Fitting a nanobody to a helix-turn-helix protein

The surface this nanobody covers, on a helix-turn-helix protein from Bacillaceae, runs along a glutamate-rich helix, around a short loop and into the next helix, with an arginine from a further helix close by. The structures and every effect on binding described here are computed predictions, not measurements.

The target: MAYRIGRCLLSEKLEELEMTPAELARRLGVHRQQVDKWINGKQKMNMESAKNVASILNLDHGDQLYEWIIIPNRKKA

The starting nanobody: QLQLVESGGGLVQAGGSMRLSCAASRNIDRMAVGWHRQAPGKQRELVAKISRYRITYADSVKGRFTISRDNTKNTVYLQMNSLKVEDTAVYYCAAFNFMTEETYWGQGTQVTVSS

Predicted complex (target, then binder):
């Protein structure tokens, strides 16, 4: 089994908390445009960013910010 | 781009009930929609707010007012019971988009509670 990163879930997580992208940016110490790039998929969060975002949003793990696509194991073939 | 139209306001006796409606011109499922009120000489204040995830009331209206949403009609309601003279105000519907941070306002509807 292997995993491929899928769609960013940041906008959904922010909506659940009623937190704006601008407020998240303020808490992270980044420009609003950085958060927008993550939301619209123009840029992936690196490990550090994902951990910091997850912490602010009270998520256990940074990988909860993304959908993950399972790539089937080809060992049987 | 989003239009909000309030209806249901008017004159009512203290202790009475009234239902306000806020009809939206398009889907509001992913927005926070609420009622604000402004009495003469006072600042506009939040009365009640509804989103996908939570409902919030001002302390002054808890237990008397109920906000609800019908997404099939793009409409938000405010049921106001046990009305007091202090509830007299212009009531405004507002919608907030968390992603764009845009706020949309209706024209307001007058609610007058007589003793």
């Amino acid at each position: 089994m292997a995993y491929r990163i899928g769609r960013c879930l940041l906008s959904e997580k922010l909506e659940e908390l009623e937190m704006t992208p601008a407020e998240l940016a303020r808490r992270l110490g980044v420009h609003r445009q950085q958060v927008d790039k993550w939301i619209n998929g123009k840029q992936k969060m690196n490990m550090e960013s994902a951990k910091n975002v997850a912490s602010i949003l009270n998520l256990d793990h940074g990988d909860q910010l993304y959908e993950w696509i399972i790539i089937p194991n080809r060992k049987k073939a | 781009q989003l239009q909000l139209v309030e209806s249901g306001g008017g004159l009512v006796q203290a202790g009475g009930s009234m239902r306000l409606s806020c009809a939206a011109s398009r889907n509001i499922d992913r927005m926070a929609v609420g009622w604000h009120r402004q009495a003469p000489g006072k600042q506009r204040e939040l009365v009640a707010k509804i989103s996908r995830y939570r409902i919030t009331y001002a302390d002054s209206v808890k237990g008397r007012f109920t906000i609800s949403r019908d997404n099939t009609k793009n409409t938000v309601y405010l049921q106001m019971n046990s009305l007091k003279v202090e509830d007299t105000a212009v009531y405004y519907c507002a919608a907030f988009n968390f992603m764009t941070e845009e706020t949309y306002w209706g024209q307001g509807t007058q609610v007058t509670v007589s003793s």

Numbering is sequential along each chain, with no antibody scheme. At the start, the binder's CDR1 loop meets target E15, its CDR2 covers E15, E16 and the loop residue E18, and its CDR3 spans the loop and reaches R32. Each step modifies the best design so far.

What does F98G do in CDR3? It is predicted to diminish binding sharply. The phenylalanine rests against target E18, and with glycine the nanobody cannot be placed reliably. Removing the side chain probably costs both packing surface and loop stiffness.

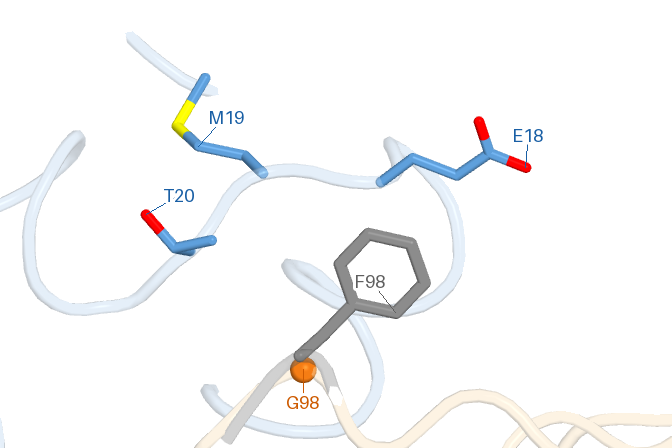
F98G beside target E18, M19 and T20, with the old side chain in gray, the new residue in orange and the target in blue. Only one of the repeated predictions is pictured each time, with dashes for its possible hydrogen bonds; the description keeps to bonds found in a majority of the models.

What about F96Q, F98K and E101Q together? Predicted affinity is far lower. In CDR3, the two rings lie against target T20 and E18, while binder E101 hydrogen-bonds to T20 and the A22 backbone and pairs with R32. The variant gives up both rings and the acid and has no dependable pose, so no single change can be blamed.

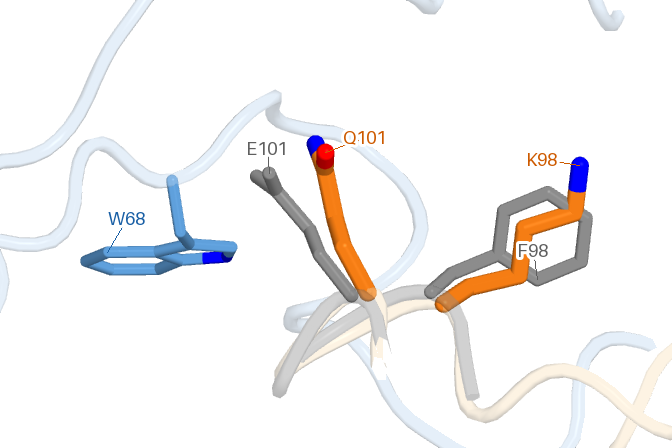
E101Q and F98K with target W68, the old binder overlaid on the new pose.

How does F98L fare? It is a better predicted binder and becomes the best design so far. Where phenylalanine meets only target E18, leucine also reaches E15, M19 and T20, so its branched shape may suit this bend. The gain comes even though binder F96 leaves T20, and binder S51 and E101 lose their hydrogen bonds to E18 and A22, respectively.

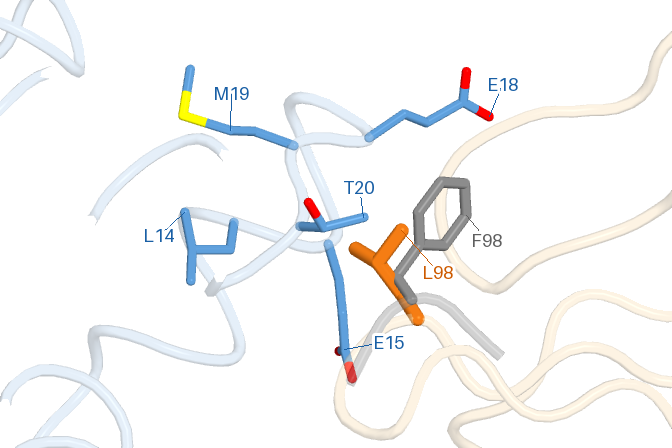
F98L among target L14, E15, E18, M19 and T20.

Next door, what is the effect of M99Y? Predicted affinity falls steeply. Methionine nestles against target S11, L14 and P21, and its backbone hydrogen-bonds to R32. With tyrosine the placement is uncertain, perhaps because a rigid ring cannot follow the path of a slender, flexible chain.

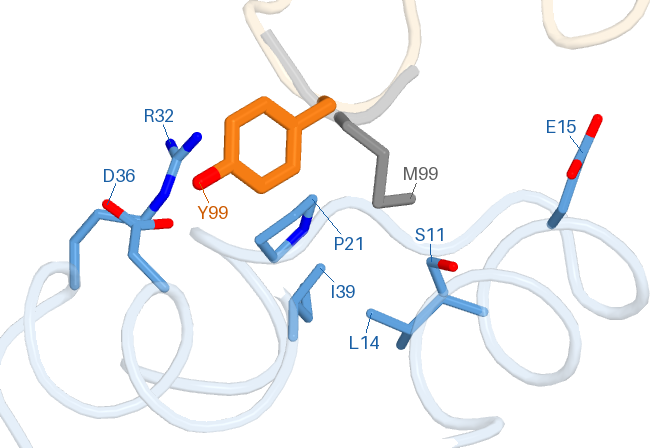
M99Y with target residues including S11, L14, P21 and R32.

What if Y53L and R54N in CDR2 come with E101T? The result is a much poorer predicted binder. Beforehand, binder Y53 lies along the acidic helix, R54 holds target E18 and the E16 backbone, and E101 pairs with R32. Afterward, no reliable pose emerges. Losing charge pairs at both ends of the site is a plausible cause, though this step cannot separate the changes.

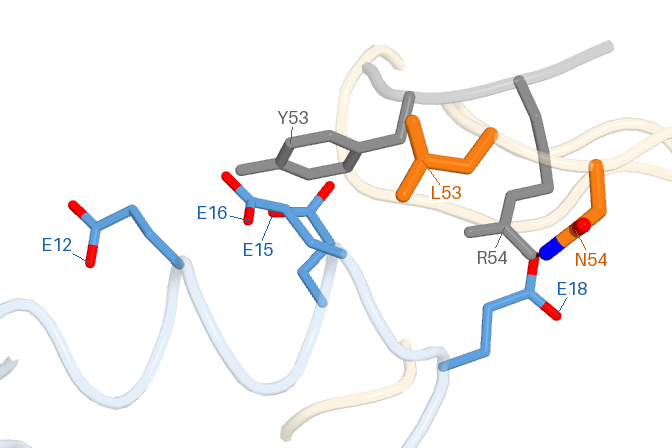
Y53L and R54N near target E12, E15, E16 and E18.

Does E101D, which shortens the acid by one carbon, matter? It is predicted to diminish binding. Glutamate leans on target T20 and forms a salt bridge with R32, while aspartate keeps no lasting contact. The charge is the same, so reach seems to be the issue.

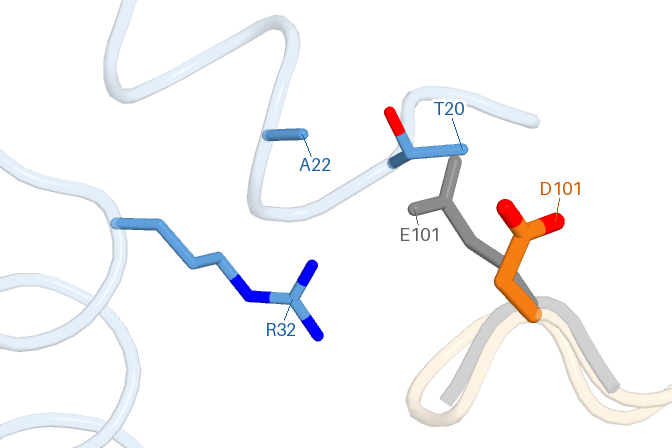
E101D with target T20, A22 and R32.

What happens with L98Y? Predicted affinity is essentially unchanged, and leucine stays. Tyrosine keeps target E18 but gives up E15, M19 and T20. Since it matches leucine anyway, breadth of contact cannot fully explain leucine's advantage over phenylalanine.

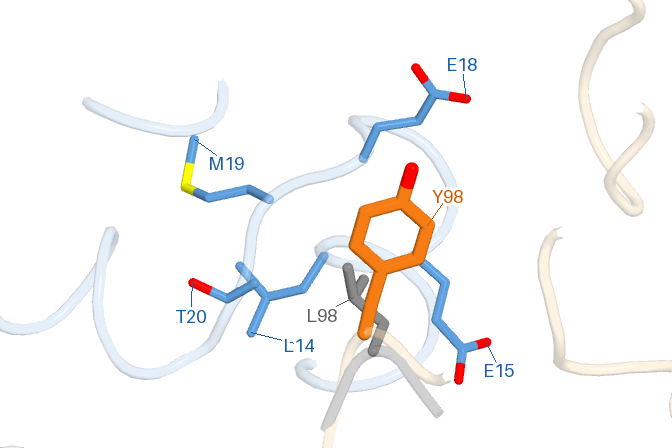
L98Y among target L14, E15, E18, M19 and T20.

Over in CDR1, how does R30Y do? It makes a poorer predicted binder. Arginine hydrogen-bonds to target S11 and forms a salt bridge with E15, whereas tyrosine only grazes E15. A long, positive side chain appears better suited to this acidic helix.

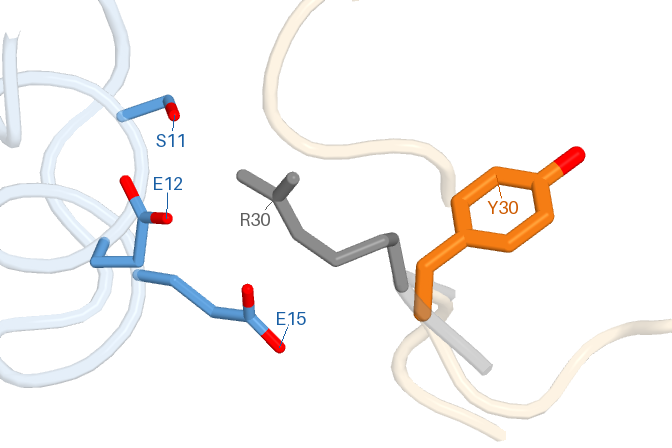
R30Y facing target S11, E12 and E15.

What does Y53K do against the same helix? Predicted affinity is lower. Tyrosine covers target E15 and E16 and hydrogen-bonds to the E12 backbone, but lysine retains only E16. Binder E101 regains its bond to A22, yet the ring's fit seems to count for more here than a complementary charge.

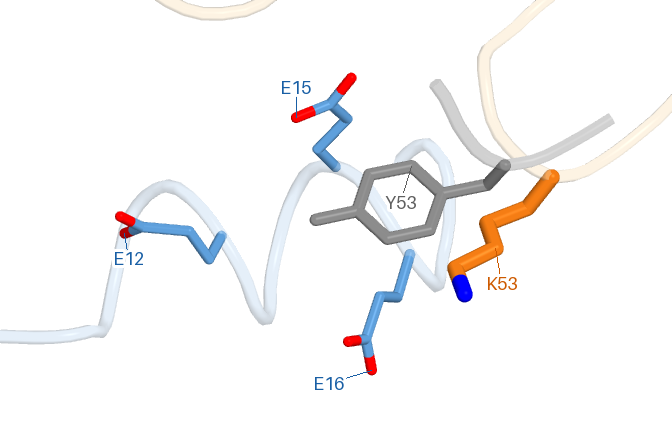
Y53K alongside target E12, E15 and E16.

What comes of T100D in CDR3? This change is predicted to diminish binding. Threonine and aspartate both merely brush target R32, and no salt bridge forms. The contacts do not explain the decline.

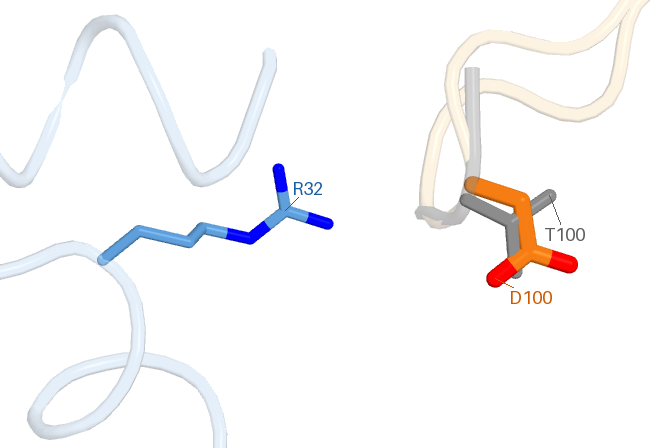
T100D near target R32.

How about Y53N? The variant is a poorer predicted binder. Asparagine trades tyrosine's contacts for a hydrogen bond to the target's E16 backbone. Binder R54 loses its own bond to that backbone, and binder K49 loses its salt bridge to E18. New contacts from binder R30, S51 and E101 apparently do not compensate.

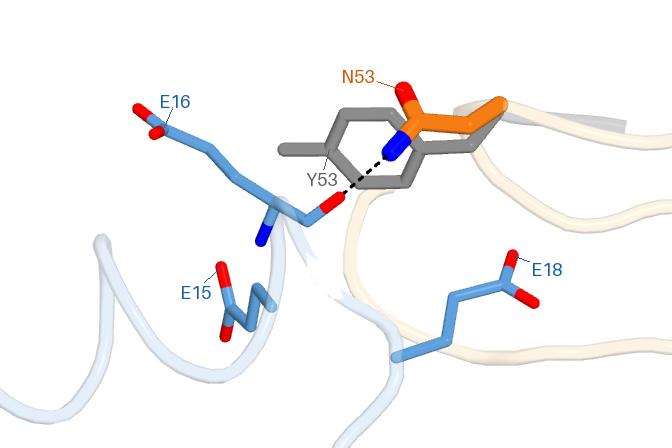
Y53N with target E15, E16 and E18, the old binder overlaid on the new pose.

What does the extra methyl group of S51T do in CDR2? It is predicted to boost binding, and it joins F98L in the best design so far. Neither residue touches the target consistently at this step. Elsewhere, binder L98 gains target L14 and binder M99 gains I39, while R54 stops pressing against E18 but keeps its salt bridge. The benefit may be indirect, through a shift in how the loops sit.

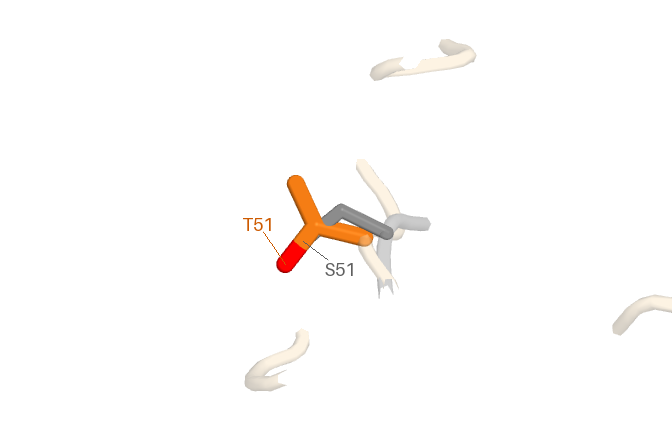
S51T, with no target residue near enough to be drawn.

What about A32L in CDR1? Predicted affinity stays about level, so the change is not kept. Leucine reaches target E18, where alanine has no stable contact. Binder R52 also pairs with E15 and F96 returns to T20, but L98 lets go of target L14, M19 and T20. The gains and losses may cancel.

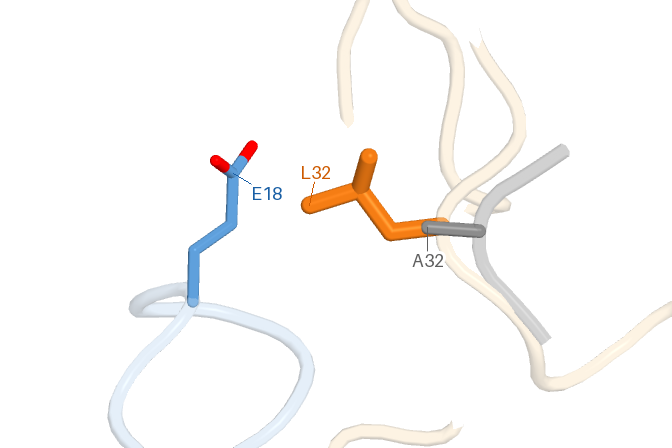
A32L beside target E18.

How do R54Y, L98Y and T100V fare as a set? They are predicted to diminish binding. Both tyrosines lie against target E18 and hydrogen-bond to it, and valine skims R32 as threonine does. Gone are the arginine's salt bridge to E18, its bond to the E16 backbone and leucine's wider contacts. L98Y alone is neutral in an earlier design, which casts suspicion on the lost arginine, though T100V is not ruled out.

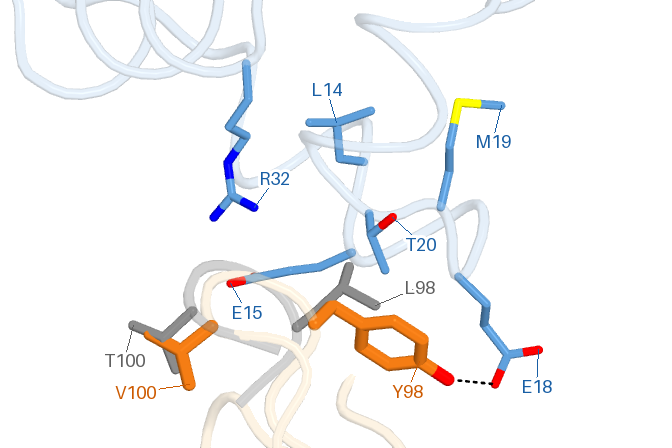
L98Y and T100V with target residues including E15, E18, T20 and R32.

And the combination of Y53F, L98F and E101D? Predicted affinity drops. F53 still covers target E15 and E16 but, lacking a hydroxyl, loses the bond to E12. F98 keeps only E15 and E18, and D101 hardly reaches T20 and no longer pairs with R32. This agrees with earlier steps at 98 and 101, and leaves the hydroxyl's own worth unknown.

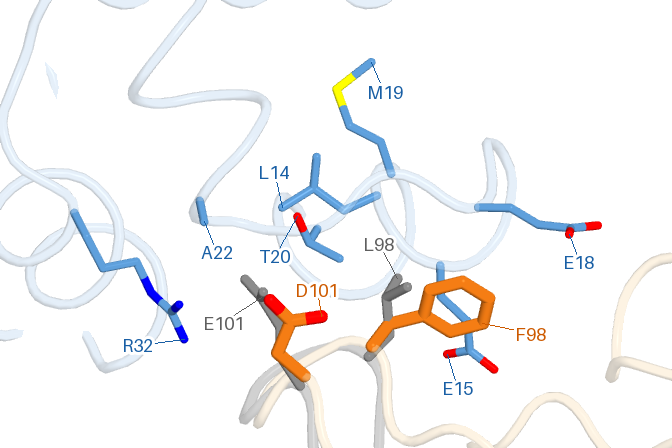
L98F and E101D with target residues including E15, E18, T20 and R32.

What happens when I28T, A32L and I55T arrive together? They give a better predicted binder, and all three are carried forward. L32 settles against target E18, with the same shifts at binder R52, F96 and L98 as when it comes alone. Positions 28 in CDR1 and 55 in CDR2 make no lasting target contact before or after. Because A32L alone is neutral, one or both threonines seem to contribute, perhaps together with the leucine, but the contacts do not show how.

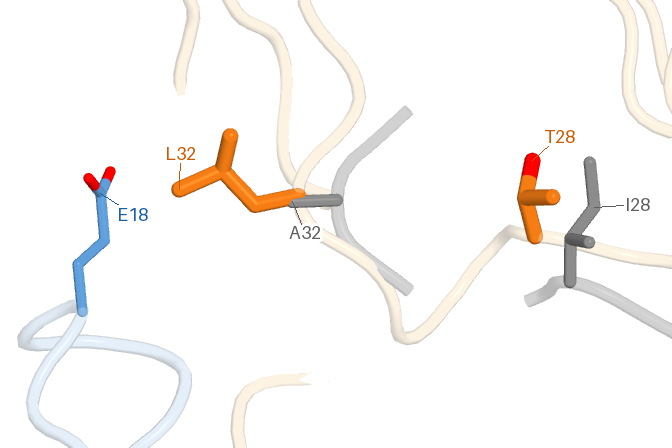
A32L and I28T, shown with target E18.

How does Y53N behave in this new setting? Predicted affinity is again lower. Asparagine touches target E16 but loses E15 and the E12 backbone bond, and binder R52 loses its salt bridge to E15. The smaller side chain probably covers too little of the helix.

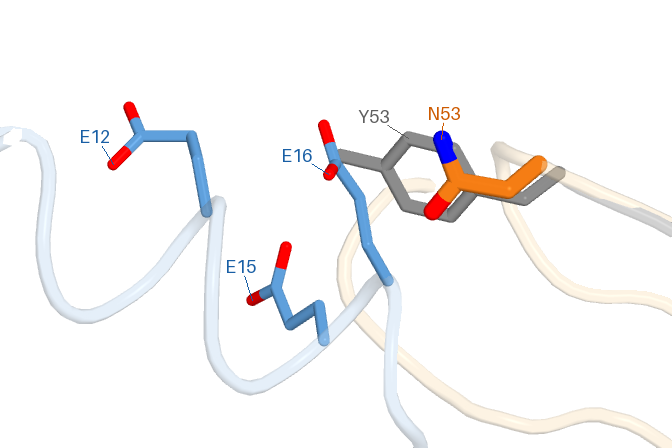
Y53N alongside target E12, E15 and E16.

The best design overall carries I28T, A32L, S51T, I55T and F98L. Its predicted affinity is far higher than that of the starting nanobody, and its interface is modelled with moderate confidence.

The final nanobody: QLQLVESGGGLVQAGGSMRLSCAASRNTDRMLVGWHRQAPGKQRELVAKITRYRTTYADSVKGRFTISRDNTKNTVYLQMNSLKVEDTAVYYCAAFNLMTEETYWGQGTQVTVSS

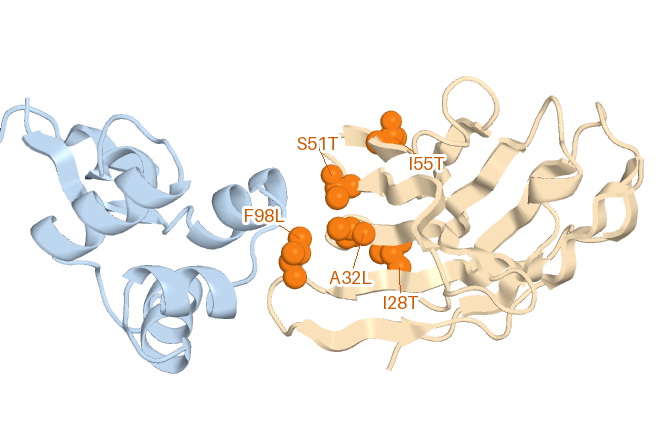
The whole final complex, with the target in pale blue, the binder in pale orange and the changed side chains as orange spheres.

Against this target, the predictions favor positive side chains around the glutamates: binder R30 and R52 at target E15, and K49 and R54 at E18. Binder L32 and T51 also rest against E18 in the final model. Position 53 favors tyrosine lying along the helix, over lysine or asparagine.

In CDR3, the favored design has F96 on target T20, leucine at 98 against E15 and E18 (tyrosine does about as well), flexible methionine at 99 against L14 and P21, and a glutamate at 101 long enough to reach R32. The predictions argue against glycine at 98, tyrosine at 30 or 99, and aspartate at 100 or 101. Matching the target's charges appears to pay only where the side chain also has the length and shape to meet its partner.